# Nanobody variants against protein-(glutamine-N5) methyltransferase from Bifidobacterium

Target sequence: MAAREIMTIQIRDGIDLDFDEIDRNTNTPRTRIGWDEALAALEAVDPRAAREEVWHRSSGWWKLEPGRAIRCDLAIVIDPNKIVRCVANIDGVIKGGDYRQGRIQLLGSVAGPEYDPWYGKLVQRNASKNPIAYIDEQAILPPKDVADGTTVIYEDKRKAASR

Starting nanobody, numbered sequentially along the chain: EVQLVESGGGLVQPGGSLRLSCAASGVTSGFIQMGWFRQAPGKGREFVATHYNEDGDRRTNYADSVKGRFTISRDNAGNSVYLQMNSLRAEDTAVYYCLFEKEDPDFSGYFYEYWGQGTQVTVSS

Co-folded model of the target and the binder:
Amino acid sequence: MAAREIMTIQIRDGIDLDFDEIDRNTNTPRTRIGWDEALAALEAVDPRAAREEVWHRSSGWWKLEPGRAIRCDLAIVIDPNKIVRCVANIDGVIKGGDYRQGRIQLLGSVAGPEYDPWYGKLVQRNASKNPIAYIDEQAILPPKDVADGTTVIYEDKRKAASR
Amino acid sequence: EVQLVESGGGLVQPGGSLRLSCAASGVTSGFIQMGWFRQAPGKGREFVATHYNEDGDRRTNYADSVKGRFTISRDNAGNSVYLQMNSLRAEDTAVYYCLFEKEDPDFSGYFYEYWGQGTQVTVSS
């Protein structure tokens, strides 16, 4: 019986897009991707708006295996320093045609406030070049168990053990 | 920086032909996809054609409205993409933009898109 997984999405520093890429969750243009100082400033004054913008920037279009993605209930978007910036429900996927070459848009929404304790915490996933990586749901510290002094909610120990 | 320059646009009669070119300058290696989009006045930008080539996976895709009339190709060096447009119709009138795409060398599956400034194609008698 396979363990349930959580998708992680590691995003880069912010860049503007030259062409309007449509986010299929909102049907509005994605004009910028990544994590930047403007989003950090927004997070400080309106955390919910920042999380929605992170999801808007990060829900597509990815090279990933759609069957594995749809088996996840959650995606965690982490910034370049592996800090949690958005927790989202995964409700579905869209396969991109045309120049998307089968890349995947995730359908979903920012998860409820029960996940607030994960925000600002570290998800120390593997050092893969792939922005998409999966972690065992049972290996992450549940939100209800996150204490004030906690900084790391997940550490990948498989790489160290295999060497 | 990558800079893209389109050329080959112009005025042509219905049924005529044009060949568009798009050349990349600057750091020009590693493009996995090259393509064409177009935008008619008052409309959104619309997909026309792409040529994809990554690790032996070669594909071309065309919008239904141009299949059989337009042919995309690229040079051997991978710095230029072309669009041969035959049997042109009034509805092909638009500004045509080229797209070049690289994959991030440090994040597989993260892509950079480079767009040209456009070349006008007008199909009119």

Every structure described here, and every gain, loss or tie, is a computed estimate rather than a measurement.

## 1. F107→W

In the starting design, F107 in the nanobody's CDR3 lay against target residues Q10, R12, K129 and P131. Replacing it with tryptophan gave a variant that was about level by the score, and the starting design was kept.

The larger ring rested on the target's I11 and R12. Elsewhere, binder Y110 reached target P131, but binder Y112 left target I15, and binder E113 lost both its salt bridge with target R100 and its unfavorable proximity to target E21. The gains and losses may have canceled out.

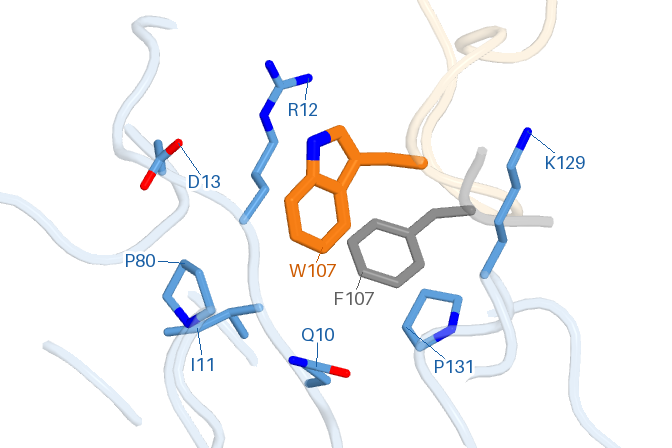
F107→W near target Q10, I11, R12, K129 and P131, with the old side chain in gray, the new one in orange and target residues in blue. Each close-up shows one of several predicted models, with close polar atoms joined by dashes; the text goes by what most predictions agree on, which may be fewer bonds.

## 2. Y52→D and Y110→K

Two tyrosines were replaced with charged residues. Y52 in CDR2 had touched target Q101, and Y110 in CDR3 had rested on target R12, I33 and W62. By the score, the variant was far inferior to the starting design.

No reliable binding arrangement was predicted. Lysine may have been a poor substitute for a ring on the nonpolar surface of I33 and W62, especially beside the positive R12, but its effect could not be separated from that of the aspartate.

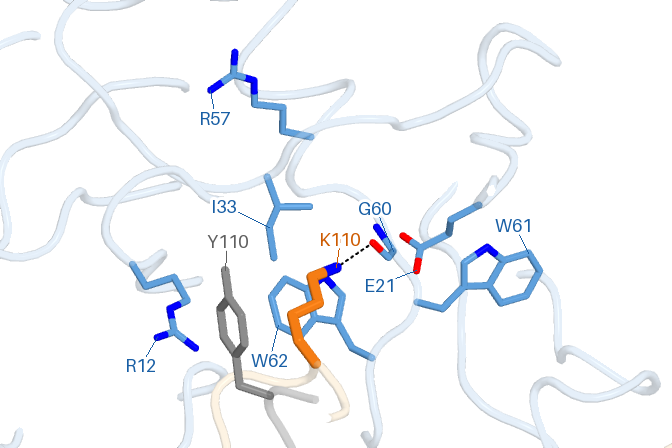
Y110→K among target R12, I33, W61 and W62.

## 3. R59→S, D106→E and F111→W

R59 in CDR2 had lain against target Q101 and hydrogen-bonded to it. In CDR3, D106 had only grazed target K129, while F111 had leaned on target K63 and R103. Together, the replacements proved far inferior by the score and were dropped.

The complex could not be modeled with confidence. Tryptophan may have been too bulky for the space beside K63 and R103, although either of the other replacements could have contributed.

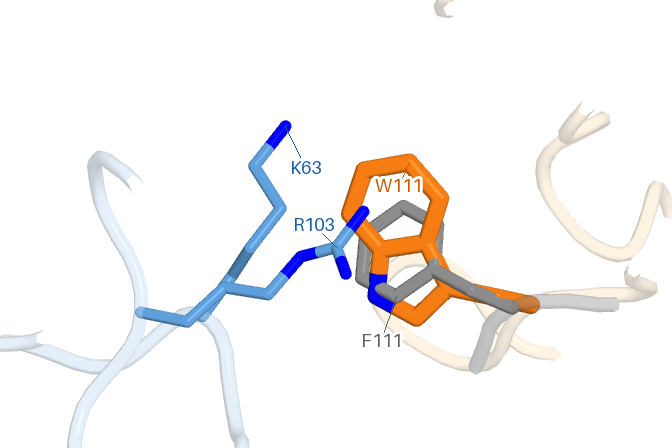
F111→W beside target K63 and R103.

## 4. K102→T

K102 in CDR3 had made no consistent contact with the target. With threonine in its place, the variant was superior by the score and became the best design so far.

Threonine made no consistent contact either. Binder Y110, however, gained a hydrogen bond to the backbone of target R12 and a contact with P131, while binder E103 lost its salt bridge with target K63. The benefit was probably indirect. A short, branched side chain may have settled the loop, or removing a positive charge may have suited a target surface carrying R12, K63 and R103.

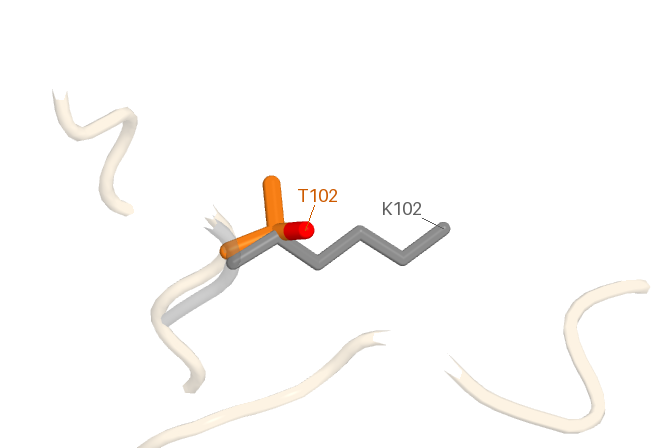
K102→T, with no target residue close enough to be drawn.

## 5. Y112→E

Y112 in CDR3, which had covered target I15, was replaced with glutamate on the T102 background. The score placed this variant far below the best design so far.

The prediction found no convincing way to dock it. The likely reason was that a flexible, charged side chain could not cover an isoleucine as an aromatic ring had, and would be costly to shield from water.

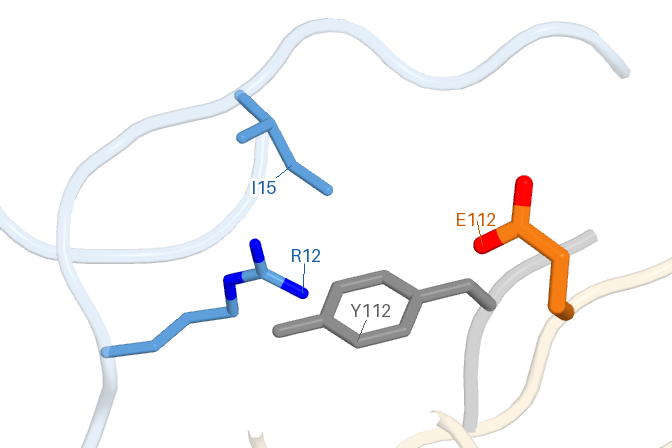
Y112→E near target R12 and I15.

## 6. Y52→L, E101→F and F107→L

Binder Y52 had touched target Q101, and binder E101 in CDR3 had formed a salt bridge with target R103. F107 had spread across target Q10, R12, K129, N130 and P131. The combination was far inferior by the score, leaving the T102 design in place.

Its position on the target was uncertain. All the new side chains were hydrophobic, but phenylalanine could not pair with an arginine's charge as glutamate had, and the leucines lacked flat aromatic faces. Any of these losses might have mattered.

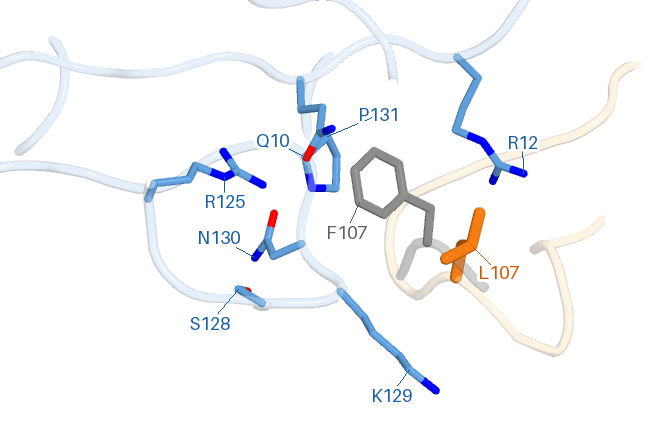
F107→L near target Q10, R12, K129 and P131, with the variant laid onto the earlier design's pose.

## 7. S108→Y, G109→A and F111→P

These replacements all fell in CDR3. The backbone of S108 had hydrogen-bonded to that of target K129, G109 had brushed target W62 and P131, and F111 had rested on target R103. The resulting variant was far inferior by the score and was set aside.

No dependable complex emerged. Proline removed an aromatic ring and restricted the backbone, while alanine took away some of glycine's freedom. The loop may have been unable to keep its shape, though no single replacement could be blamed.

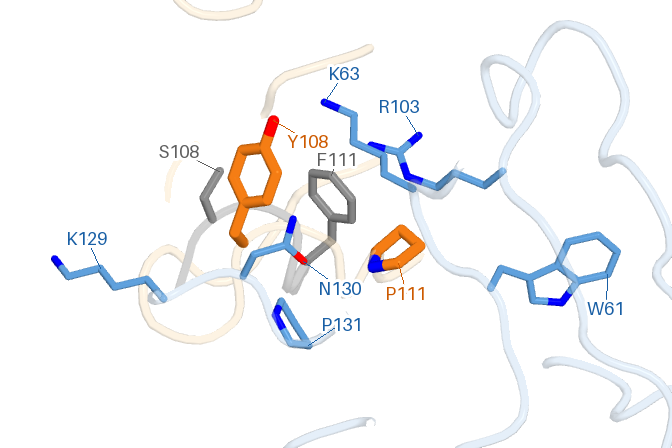
S108→Y and F111→P near target K63, R103, K129 and P131.

## 8. F107→N

Binder F107, still lying across target Q10, R12 and the K129–P131 stretch, was replaced with asparagine alone. By the score, this was far inferior to the best design so far.

The model could not place the nanobody with confidence. Since tryptophan had been tolerated here, the position appeared to need a broad ring, which a small polar amide could not supply.

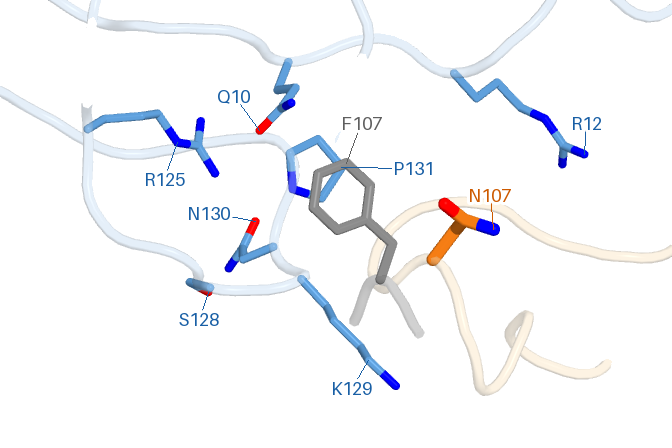
F107→N near target Q10, R12, K129, N130 and P131.

## 9. E113→K

E113 in CDR3 had sat between opposite charges on the target, forming a salt bridge with R100 while lying close to the negative E21. Reversing its charge produced a variant far inferior by the score, and glutamate was retained.

Lysine formed a salt bridge with target E21 and touched F19, but it now placed a positive charge near R100. Binder F107 also lost contact with target K129. Repulsion from R100 may have outweighed the new pairing. Loss of the old bridge alone was a weaker explanation, since variant 1 had lost it at no net cost.

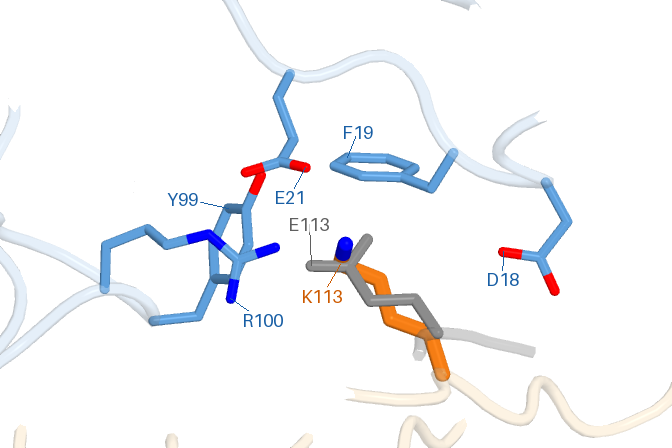
E113→K among target F19, E21, Y99 and R100.

## 10. L99→V

Binder L99, at the base of CDR3, had pressed against target Y99, as had binder Q33, F37, F47 and T50 in the starting design. Shortening the leucine to valine left the variant far inferior by the score, so it was not kept.

No trustworthy binding geometry was obtained. Although the replacement was chemically conservative, valine is shorter and branches nearer the backbone. It may have left a gap in the pocket around the target's tyrosine.

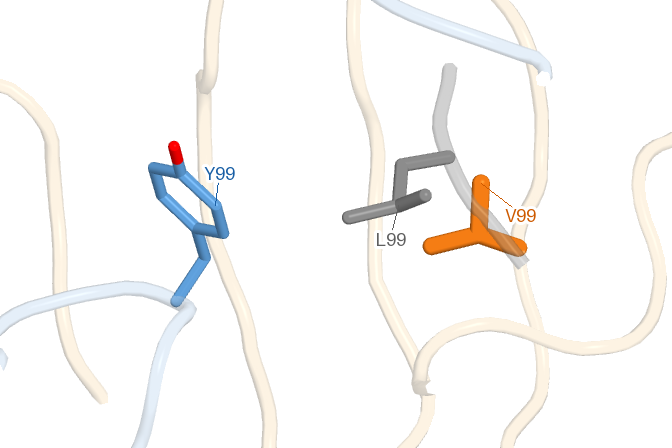
Binder L99→V next to target Y99.

## 11. E101→W and G109→W

Tryptophan replaced both binder E101, the salt-bridge partner of target R103, and G109, which had lightly touched target W62 and P131. The score judged the pair far inferior to the T102 design.

The predicted placement was again unreliable. As in variant 6, an aromatic residue had displaced the acid facing R103, and this time a very large side chain had also replaced the smallest. Lost charge pairing, crowding or both could have been responsible.

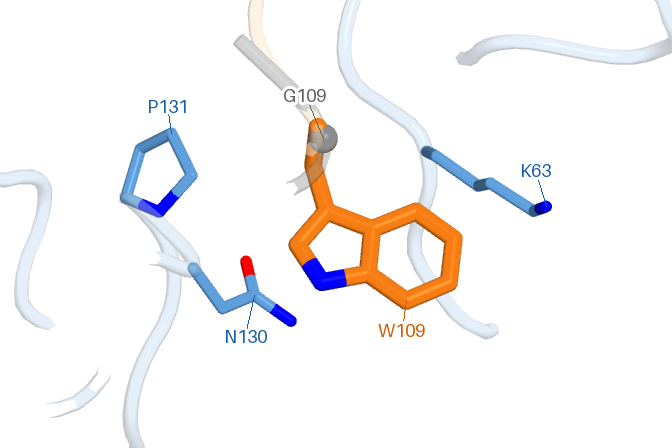
G109→W near target K63, N130 and P131.

## 12. P105→A, F107→W and S108→P

In the T102 design, CDR3 residue P105 had no lasting target contact. F107 lay on target Q10, R12 and K129–P131, and S108 shared a backbone hydrogen bond with target K129. This variant was superior by the score, and all its replacements were carried forward.

A105 likewise had no lasting contact. W107 lay against target I11, R12 and P80 and hydrogen-bonded to D13, while P108 rested on K129 in place of the backbone bond. Binder Y112 gained a hydrogen bond to target R12 and a contact with F19, although binder Y110 left target I11 and framework residue W115 left F19.

Tryptophan alone had been neutral in the starting design, so the gain could not be assigned to it. Moving the proline within the loop may have positioned the larger ring more favorably.

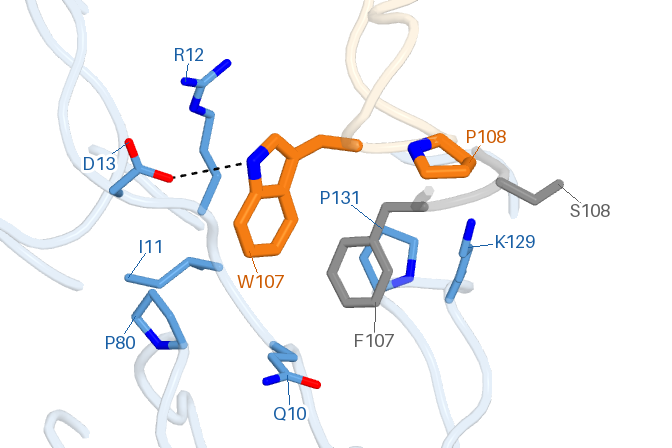
F107→W and S108→P near target I11, R12, D13, P80 and K129.

## 13. L99→P, G109→Y and Y110→R

Binder L99 had contacted target Y99, and G109 had skimmed target W62 and P131. Y110 had lain on target R12, I33 and W62 while hydrogen-bonding to the R12 backbone. Against the new best design so far, the variant was far inferior by the score.

It yielded no credible docked structure. Proline could have disturbed the base of CDR3, tyrosine could have crowded position 109, and arginine brought a positive charge toward target R12. Their contributions were not separable.

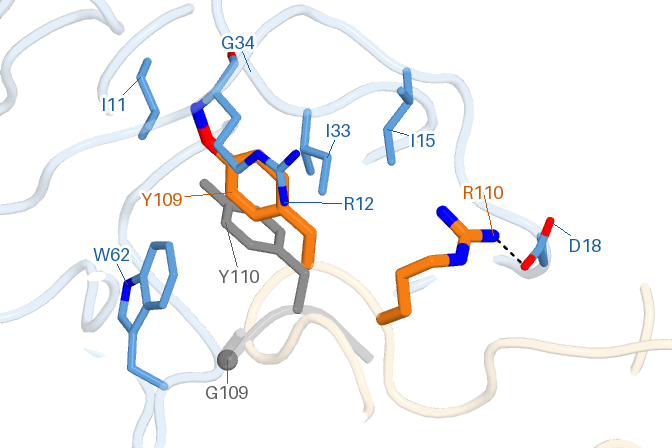
Y110→R and G109→Y near target I11, R12, I33 and W62.

## 14. I32→L and Y110→F

I32 in CDR1 had made only a glancing contact with target R103. Y110 had used its ring on target R12, I33 and W62, and had hydrogen-bonded to the R12 backbone. The variant came out inferior by the score, though less severely than the previous one, and was dropped.

L32 remained at the edge of R103. F110 kept the ring contacts and added target I11 and P131, but lacked the hydrogen bond. This suggested that tyrosine's hydroxyl was worth more than the extra nonpolar contact, although the leucine may also have carried a cost.

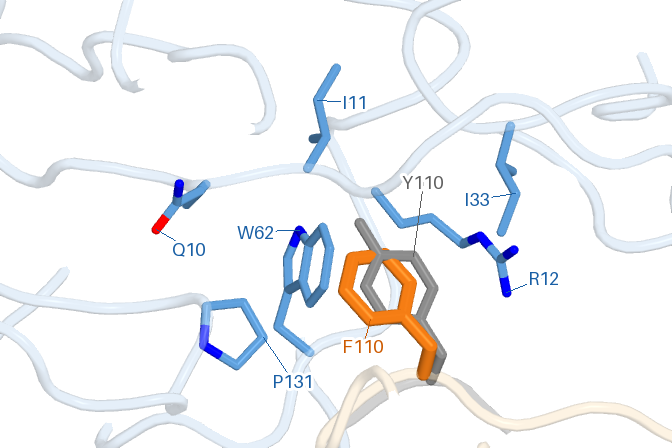
Y110→F among target I11, R12, I33, W62 and P131.

## 15. R59→H and G109→N

R59 in CDR2 had hydrogen-bonded to target Q101, while G109 in CDR3 had scarcely reached target W62 and P131. By the score, this pair was superior, and the variant became the best design so far.

H59 made no consistent target contact, and binder E54 lost its salt bridge with target K63. N109, however, fitted against target W62, K63 and P131 and hydrogen-bonded to the K63 backbone and to N130. A compact amide seemed well suited to this partly polar space. It was the likelier source of the gain, though neither replacement was tested alone.

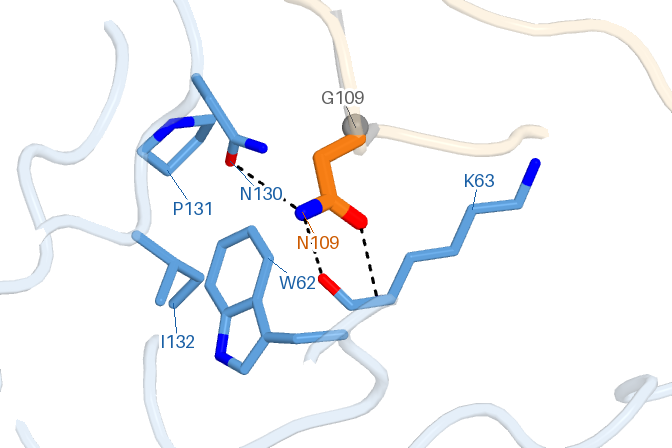
G109→N among target W62, K63, N130 and P131.

## 16. F111→G

Binder F111, which had leaned on target K63 and R103, was replaced with glycine. The result was far inferior by the score, and phenylalanine stayed.

No confident model of the complex was produced. Removing the ring probably uncovered the long aliphatic portions of the target's lysine and arginine, and glycine may also have loosened CDR3.

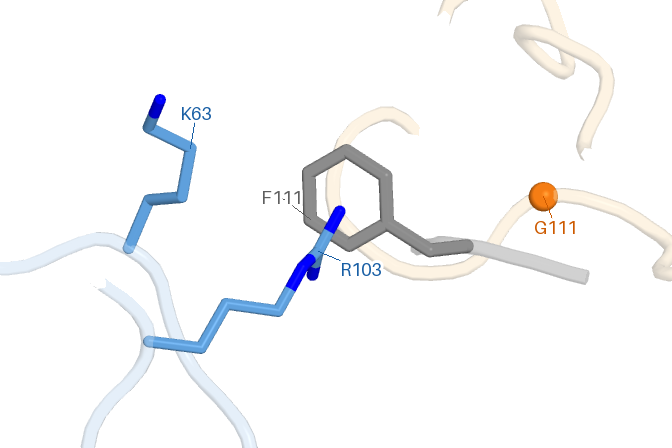
F111→G beside target K63 and R103.

## The best design and what the target favors

Variant 15 was the best overall, far superior to the start by the score and with a confidently predicted interface. It carried R59→H, K102→T, P105→A, F107→W, S108→P and G109→N.

Final sequence: EVQLVESGGGLVQPGGSLRLSCAASGVTSGFIQMGWFRQAPGKGREFVATHYNEDGDRHTNYADSVKGRFTISRDNAGNSVYLQMNSLRAEDTAVYYCLFETEDADWPNYFYEYWGQGTQVTVSS

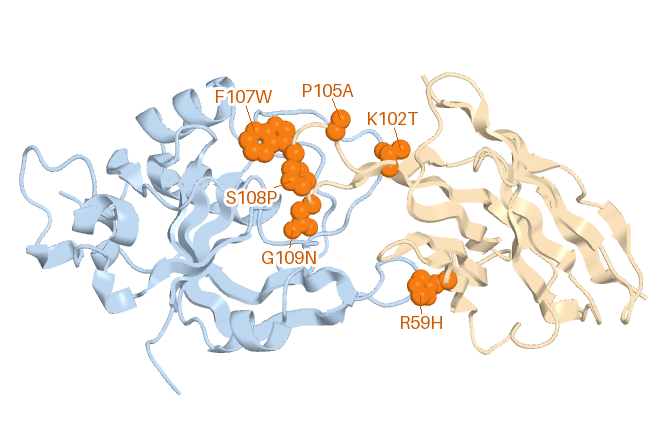
The final complex, with the target in pale blue, the nanobody in pale orange and side chains that differ from the start as orange spheres.

The predictions favored a close-fitting pocket for target Y99, built from binder Q33, F37, F47 and a full-length leucine at 99. Binder Q33 and Y52 also engaged target Q101.

They also favored aromatic residues along CDR3: tryptophan or phenylalanine at 107 against target R12, tyrosine at 110 reaching I33, W62 and the R12 backbone, phenylalanine at 111 on K63 and R103, and tyrosine at 112 over I15, L17 and F19. Binder acids E101 and D104 paired with target R103 and R12, respectively. Threonine at 102 helped without a steady contact, while proline at 108 and asparagine at 109 were favored as parts of combinations.

The clearest things to avoid, according to the predictions, were trading the rings at 107, 111 or 112 for small or charged residues, shortening L99, and placing a positive charge at 113. Bulky rings at 101 or 109 and the loss of Y110 also fared poorly, but only alongside other replacements, so those cautions were less certain.